# Fitting a nanobody to a polyhydroxyalkanoic acid system protein

A surface that mixes oily and charged side chains poses a chemical problem. A binder gains by covering the nonpolar groups, but it pays for any charge that it strips of water and leaves without a partner. The target here, a polyhydroxyalkanoic acid system family protein from Candidatus Accumulibacter, offered such a mixture across its helices and loops. The binder was a 116-residue nanobody, with binding loops CDR1, CDR2 and CDR3.

Target sequence, possibly one domain of the protein: MSEIIIRRRHDKSLAEARTAAEHMAGELQEEFGLDYAWDGNRMRFKRPGVTGELTLDEKEVSLSIRLGLLLFAVKPAIERAAHRYFDENFPV

Starting nanobody: EVQLQASGGGLVQAGGSLRLSCAASRSIFSFFPMGWYRQAPGKQRELVASIRTSGSTNYPDSVKGRFAISRDNAENTVYLQMNSLKPEDTAVYYCNTRLTRYVQFWGQGTQVTVSS

This is the structural model for those sequences.
Amino acid sequence: MSEIIIRRRHDKSLAEARTAAEHMAGELQEEFGLDYAWDGNRMRFKRPGVTGELTLDEKEVSLSIRLGLLLFAVKPAIERAAHRYFDENFPV
Amino acid sequence: EVQLQASGGGLVQAGGSLRLSCAASRSIFSFFPMGWYRQAPGKQRELVASIRTSGSTNYPDSVKGRFAISRDNAENTVYLQMNSLKPEDTAVYYCNTRLTRYVQFWGQGTQVTVSS
């Protein structure tokens, strides 16, 4: 099982952070069929071969991505993409 | 590693047909859309066909009705059938997969030359 973990500080309100997370998730849902749902300040997401969650608090955003075995070869590319999405949506 | 191998290019007279092939690694074919792009000298690379894992296809107006993308799940291969070829279709054709707008992989290109 391959896992990617990213934590970032943010200076947004929780409401602003939630809007940014929804922007990212909506784009990925539209482009790549990544389904998501909120449970409080935690967003769980999935598509074939990919599961994970994004957690918001007042100062940090945390991301956990679990990859199925068939996607291990593209793990570095997925991790780089996740950092770039965060740079775009949670700039420091 | 991710591998995309485009083949099937060549010289063909205007009005003719050609079929390109792109073999992809199973991880790419099973989870991500595939596409064909072309690039003529001095021009930007442009999309000419895409196909999702669902089988849904998309074409720009410049090739719609003349080009058809299809896939063979047993061989992890996508094809581009090009009909009614014009000299303007002369280009290097590449296959591609795009995981996100930040992550895409390209195959080596195959030259298509359409003579008048």

All structures and binding effects described here were predicted by computer, and none was measured in a laboratory. Residues are numbered sequentially along each chain, without an antibody numbering scheme. Every change was made in the binder, and each round was built on and compared with the best design so far.

## The CDR1 and CDR3 loops

Round 1 combined p.Ser27Trp in CDR1 with p.Leu99Phe and p.Val103Arg in CDR3. The starting design had no reliable placement on the target, so none of its residues had known contacts. The predicted verdict was destabilizing for binding. All three side chains had grown, but the placement stayed uncertain and offered no explanation.

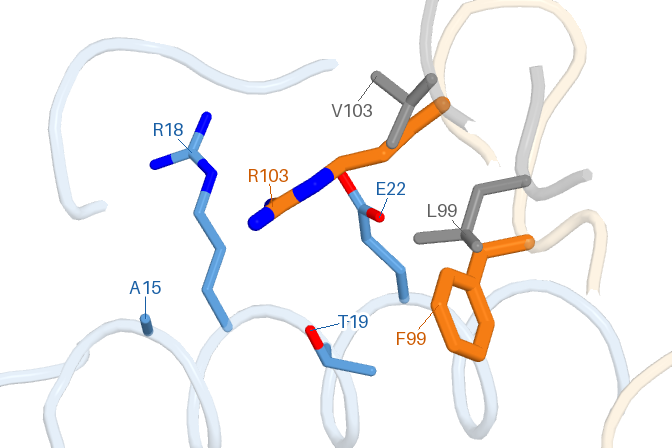
Changes p.Leu99Phe and p.Val103Arg near target Ala15, Arg18, Thr19 and Glu22, with the old binder laid onto the new pose, old side chains gray, new ones orange and target residues blue. The close-ups each come from a single predicted structure, whose polar contacts are dashed; only those that persist from model to model count as bonds in the text.

Round 2 introduced p.Phe32Leu in CDR1 and p.Thr100Val and p.Phe105Leu in CDR3. In simulations of the complex, this variant was predicted to bind less favorably than the best design so far. It had lost two aromatic rings and a hydroxyl, and without a dependable pose their contributions could not be separated.

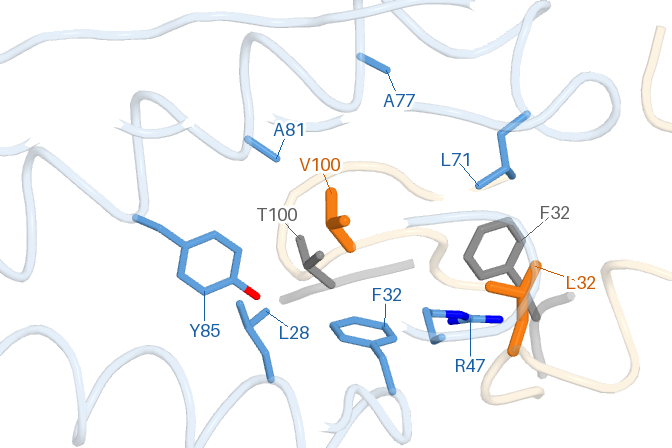
Changes p.Thr100Val and p.Phe32Leu with target Leu28, Phe32, Arg47, Leu71 and Tyr85.

Round 3 tested p.Leu99Lys alone in CDR3. The model suggested that it left affinity lower than before. No contacts could be assigned, but replacing a greasy side chain with a charged one may have removed useful nonpolar surface.

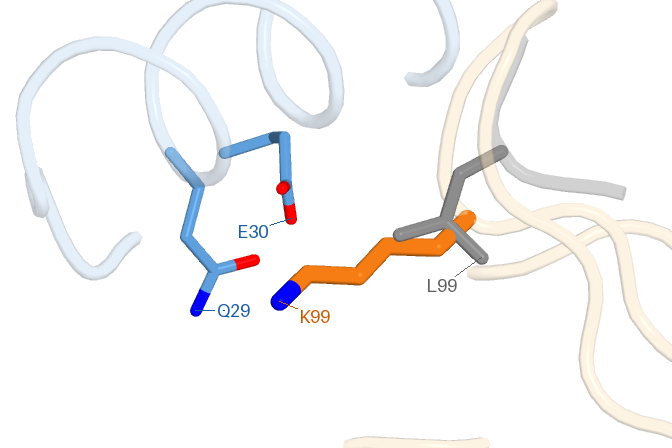
Change p.Leu99Lys near target Gln29 and Glu30, with the old binder laid onto the new pose.

Round 4 made the single CDR1 change p.Phe31Leu. Predicted affinity stayed about as it was, and the pose remained unresolved. Leucine is smaller than phenylalanine but still hydrophobic, so the ring seemed dispensable in this background. The change was not kept.

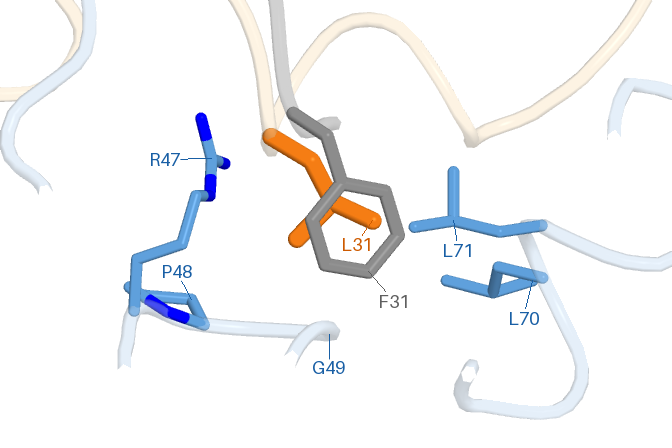
Change p.Phe31Leu with target Arg47, Pro48, Gly49, Leu70 and Leu71.

Round 5 brought together p.Ser27Leu in CDR1 and p.Arg98Asn and p.Val103Tyr in CDR3. Modelled binding suffered. The variant had shed a positive charge and gained bulk in two places, with no trustworthy interface to show which mattered.

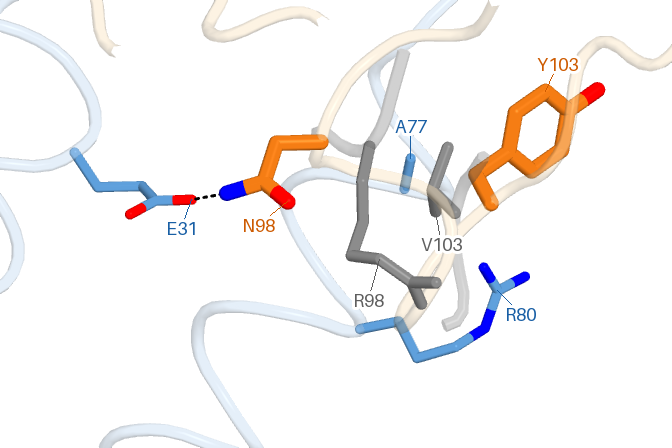
Changes p.Val103Tyr and p.Arg98Asn near target Glu31, Ala77 and Arg80, with the old binder laid onto the new pose.

Round 6 paired p.Val103Arg with p.Phe105Ile, both in CDR3. The pair weakened computed binding and left the placement in doubt. Every variant so far with a large residue at binder position 103 had lost ground, although that residue had never been changed alone.

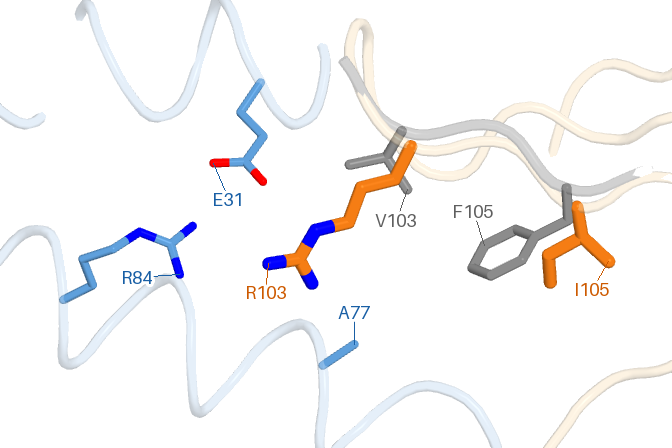
Changes p.Val103Arg and p.Phe105Ile near target Glu31, Ala77 and Arg84, with the old binder laid onto the new pose.

Round 7 altered CDR3 with p.Leu99Lys, p.Tyr102Phe and p.Phe105Asn. The combination was predicted to destabilize binding, and again no firm pose emerged. The lysine had already been unfavorable by itself, so this said little about its two companions.

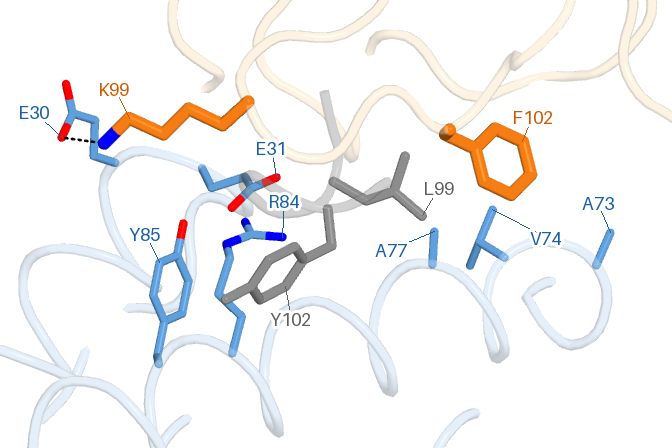
Changes p.Tyr102Phe and p.Leu99Lys near target Glu30, Glu31, Val74, Arg84 and Tyr85, with the old binder laid onto the new pose.

Round 8 joined p.Phe31Ile in CDR1 to p.Arg101Tyr in CDR3. The variant was predicted to bind less favorably than the best design so far. Either the branched shape of isoleucine or the missing arginine charge could have been responsible, and the uncertain pose could not distinguish them.

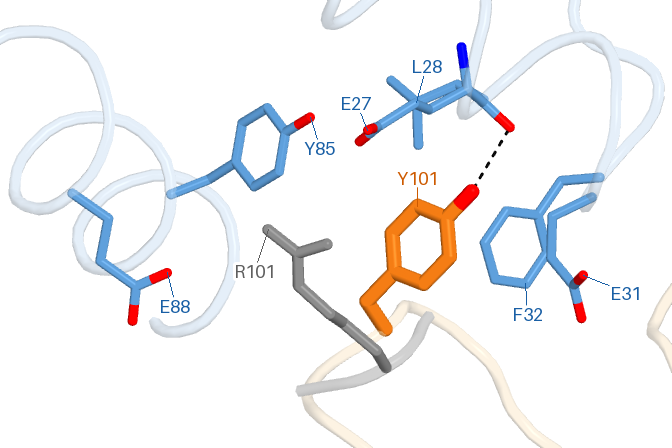
Change p.Arg101Tyr with target Glu27, Leu28, Glu31, Phe32, Tyr85 and Glu88.

## The aromatic stretch of CDR1 and its neighbors

Round 9 tried p.Phe29Leu in CDR1. According to the model, affinity remained roughly where it was. The pose was still unsettled, and one hydrophobic residue appeared to serve about as well as the other. The change was set aside.

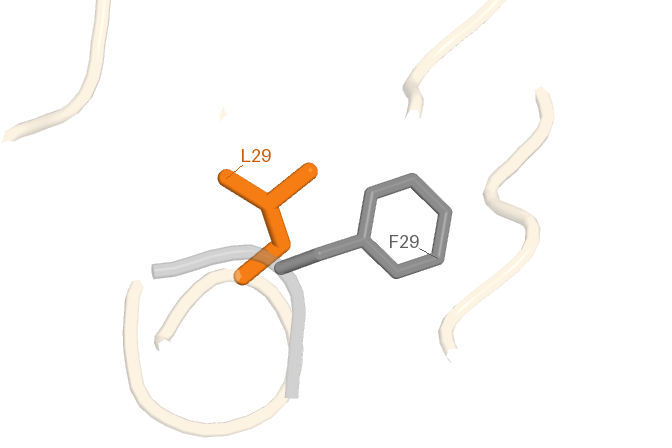
Change p.Phe29Leu, with no target residue close enough to be drawn.

Round 10 combined p.Phe32Ile in CDR1 with p.Leu99Ile and p.Tyr102Arg in CDR3. Together they weakened predicted affinity. Two aromatic rings had been removed, as in round 2, but there were no reliable contacts to tie the loss to either.

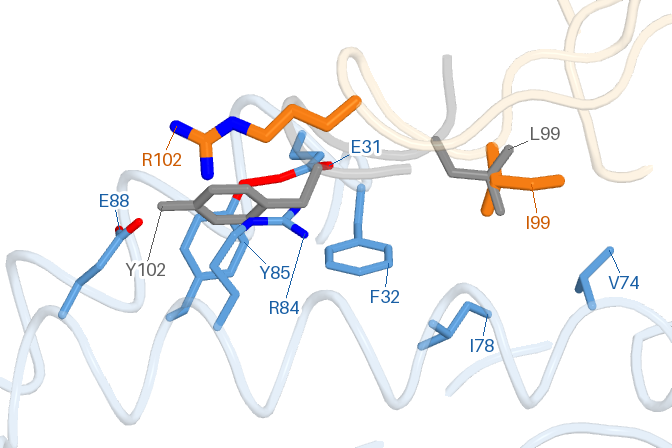
Changes p.Tyr102Arg and p.Leu99Ile with target Glu31, Phe32, Ile78, Arg84, Tyr85 and Glu88.

Round 11 introduced p.Ser27His and p.Phe31Tyr in CDR1 and p.Arg101Lys in CDR3. Computed binding was essentially unaffected, and the placement remained ambiguous. Keeping a ring at position 31 and a positive charge at 101 may have limited the disturbance. None of the three was carried forward.

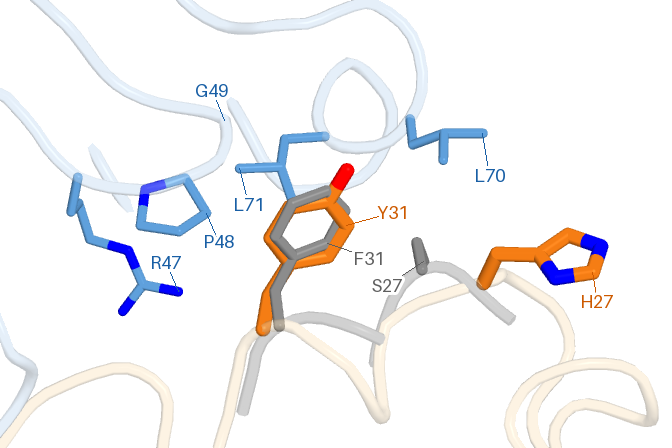
Changes p.Phe31Tyr and p.Ser27His with target Arg47, Pro48, Gly49, Leu70 and Leu71.

Round 12 tested p.Phe32His alone in CDR1. It weakened modelled binding, again without a settled pose. Histidine is aromatic but smaller and more polar. Together with the leucine and isoleucine variants, this suggested that binder position 32 preferred a large nonpolar ring.

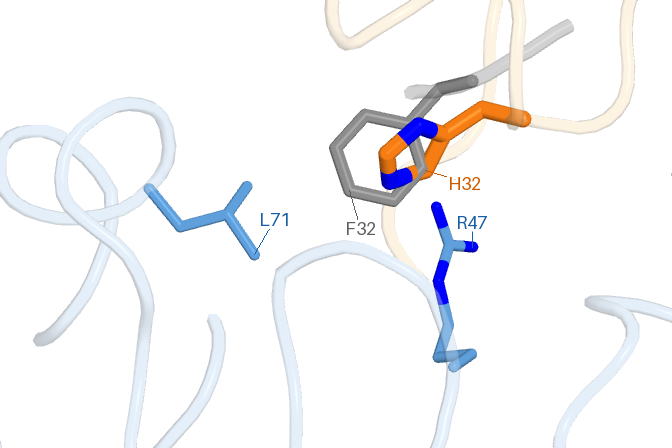
Change p.Phe32His with target Arg47 and Leu71.

Round 13 made p.Pro33Gln in CDR1, at a proline whose contacts were likewise unknown. The predicted verdict was stabilizing for binding, and this became the best design so far. The nanobody now had a credible pose, in which Gln33 only grazed target Glu31. So light a contact hardly explained the gain. Proline restricts the backbone and lacks an amide hydrogen, so replacing it may have let the loop take a more suitable shape.

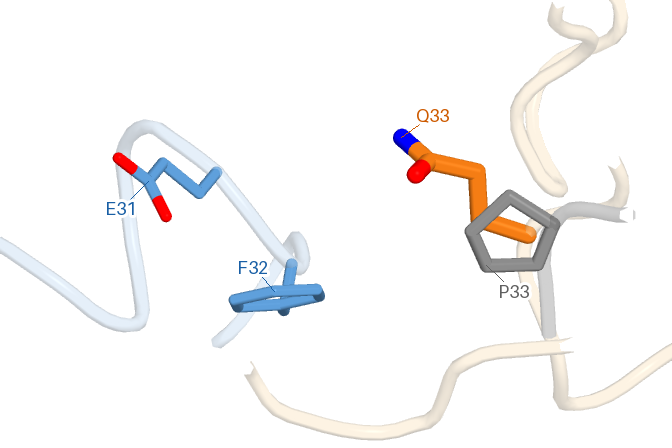
Change p.Pro33Gln with target Glu31 and Phe32.

## The target's loop patch and neighboring helices

Round 14 applied p.Phe31Tyr, p.Thr100Ser and p.Val103Pro to the Gln33 design. In CDR1, Phe31 had rested against target Pro48, Gly49, Leu70 and Leu71 and made a backbone hydrogen bond to target Arg47. In CDR3, Thr100 had touched target Leu28 and Tyr85, and Val103 had covered target Ala77 and Ile78.

In simulations, this variant was predicted to bind far less favorably than the best design so far, and the reliable pose was lost. Tyrosine added a hydroxyl at a nonpolar patch, serine removed a methyl group, and proline constrained the backbone. Any of these could have contributed, although the tyrosine had been tolerated among the changes of round 11.

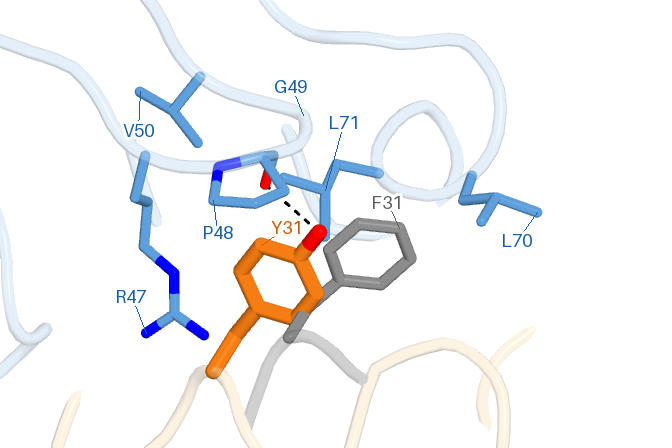
Change p.Phe31Tyr with target Arg47, Pro48, Gly49, Val50, Leu70 and Leu71.

Round 15 paired p.Ser30Gly in CDR1 with p.Arg98Asn in CDR3. Ser30 had only brushed target Pro48, while Arg98 had lain against target Phe32. The model put affinity lower than before. Gly30 kept the faint contact, but Asn98 scarcely reached the target's ring. The shorter side chain was a plausible cause, in keeping with round 5, though glycine might also have loosened CDR1.

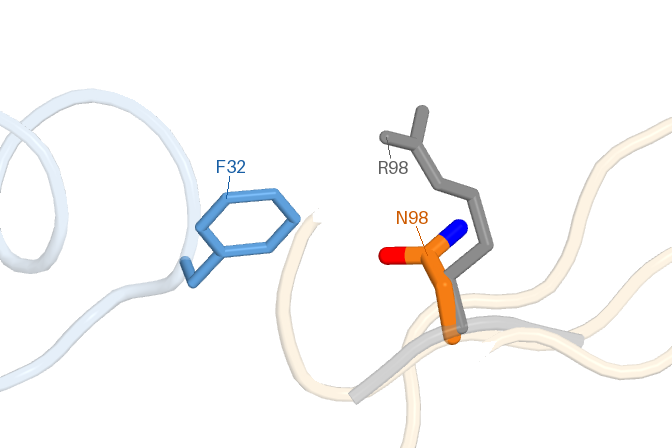
Change p.Arg98Asn with target Phe32.

Round 16 combined p.Ser27Asn and p.Phe31Leu in CDR1. Ser27 had made marginal contact with target Leu70, and Phe31 had occupied the patch formed by target residues 47 to 49, 70 and 71. The pair improved predicted affinity, and both changes were kept.

Asn27 still just skimmed Leu70. Leu31 retained the backbone hydrogen bond to Arg47 and the packing on Pro48, Leu70 and Leu71, but no longer covered Gly49. Elsewhere, binder Leu99 gained contact with target Leu71, and binder Arg101 formed a backbone hydrogen bond to target Tyr85. The smaller residue may have let CDR3 settle closer. However, p.Phe31Leu alone had been neutral in the starting design, so the gain could not be assigned to it.

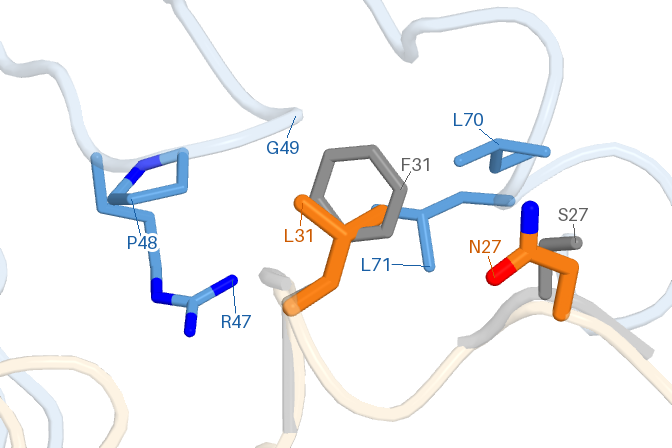
Changes p.Phe31Leu and p.Ser27Asn with target Arg47, Pro48, Gly49, Leu70 and Leu71.

Round 17 tested p.Leu31Arg, replacing the CDR1 leucine that sat on target Pro48, Leu70 and Leu71 and bonded through the backbone to target Arg47. Computed binding suffered, and the leucine stayed.

Arg31 kept all those contacts, but others shifted. The salt bridge to target Glu31 passed from binder Arg52 to Arg101, which also gained packing on target Tyr85. Binder Thr100 took over from Arg98 against target Phe32, and binder Leu99 left target Leu71. The likely cost was a positive charge placed on a largely nonpolar patch, close to the target's own Arg47.

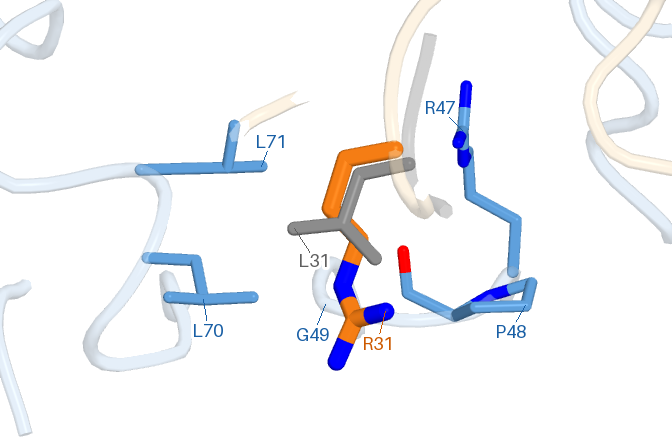
Change p.Leu31Arg with target Arg47, Pro48, Gly49, Leu70 and Leu71.

## The helical face and the loop edges

Round 18 introduced p.Thr53Val in CDR2 and p.Arg98Lys and p.Tyr102Phe in CDR3. Thr53 had lightly touched target Arg47, and Arg98 had packed against target Phe32. Tyr102 had lain along target Ala81, Arg84, Tyr85 and Glu88, hydrogen bonding to that glutamate. The set strengthened modelled binding, and all three changes were carried forward.

Val53 now grazed both Arg47 and Pro48. Lys98 still reached the target's Phe32, as the shorter asparagine had barely done. Phe102 kept all four packing partners while giving up the hydrogen bond, and binder Arg101 gained contact with target Glu27. Removing two hydroxyls may have lowered the cost of displacing water, though no single change could take the credit.

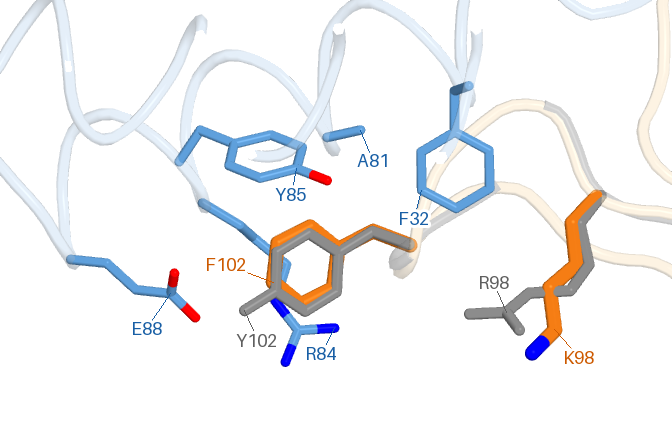
Changes p.Tyr102Phe and p.Arg98Lys with target Phe32, Ala81, Arg84, Tyr85 and Glu88.

Round 19 made p.Met34Thr in CDR1, where the methionine had no persistent contact with the target. The change was predicted to stabilize binding and was kept.

Thr34 had no steady contact either. Binder Leu31 picked up target Gly49, while the salt bridge from binder Arg52 to target Glu31 and the packing of binder Leu99 on target Leu71 disappeared. These shifts did not explain the gain, but they suggested that losing the same two contacts had not been decisive in round 17. Position 34 usually faces the nanobody's core, so threonine may have acted by adjusting the seating of CDR1.

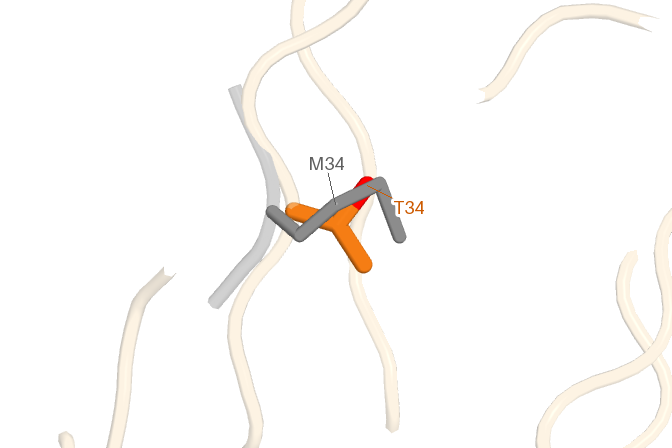
Change p.Met34Thr, with no target residue close enough to be drawn.

## The whole interface

The best design overall carried p.Ser27Asn, p.Phe31Leu, p.Pro33Gln, p.Met34Thr, p.Thr53Val, p.Arg98Lys and p.Tyr102Phe. It was predicted to bind far better than the starting nanobody, with a confidently modelled interface.

Final nanobody: EVQLQASGGGLVQAGGSLRLSCAASRNIFSLFQTGWYRQAPGKQRELVASIRVSGSTNYPDSVKGRFAISRDNAENTVYLQMNSLKPEDTAVYYCNTKLTRFVQFWGQGTQVTVSS

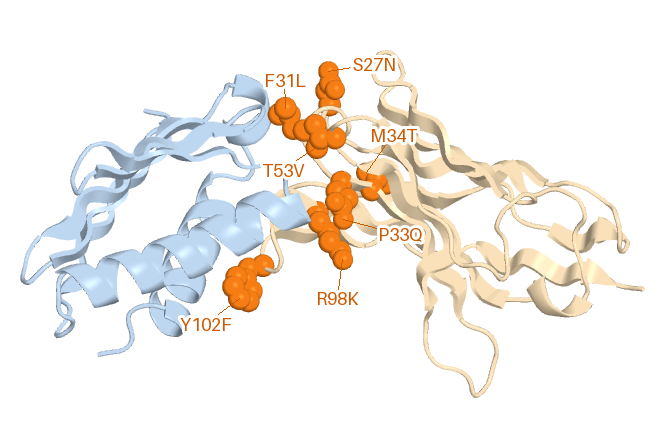
The whole final complex, with the target pale blue, the binder pale orange and the side chains that differ from the start as orange spheres.

The predictions favor nonpolar cover for the target's loop patch. Binder Leu31 sat on target Pro48, Gly49, Leu70 and Leu71 and made a backbone hydrogen bond to Arg47. Around it, binder Phe32 met target Leu71, Val53 met target Pro48, and Arg26 lay against target Ala73.

Along the helices, they favor a mostly hydrophobic CDR3. Binder Leu99 packed on target Arg47 and Ile78, Thr100 on target Leu28 and Tyr85, Val103 on target Ala77 and Ile78, and Phe105 on target Val74. An aromatic ring at binder position 102 spanned target Ala81, Arg84, Tyr85 and Glu88 without needing a hydroxyl. Long, positive side chains suited two places: binder Lys98 reached target Phe32, and binder Arg101 formed salt bridges with target Glu27 and Glu88 and a backbone hydrogen bond to Tyr85. At binder positions 33 and 34, glutamine and threonine were preferred to proline and methionine, probably for their effect on loop shape.

The predictions argue against arginine at binder position 31 and, from rounds without a reliable pose, against histidine at 32 and lysine at 99. More tentatively, since these changes came only in combinations, they discourage asparagine at 98, removing the ring at 105, or putting a bulky residue or proline at 103.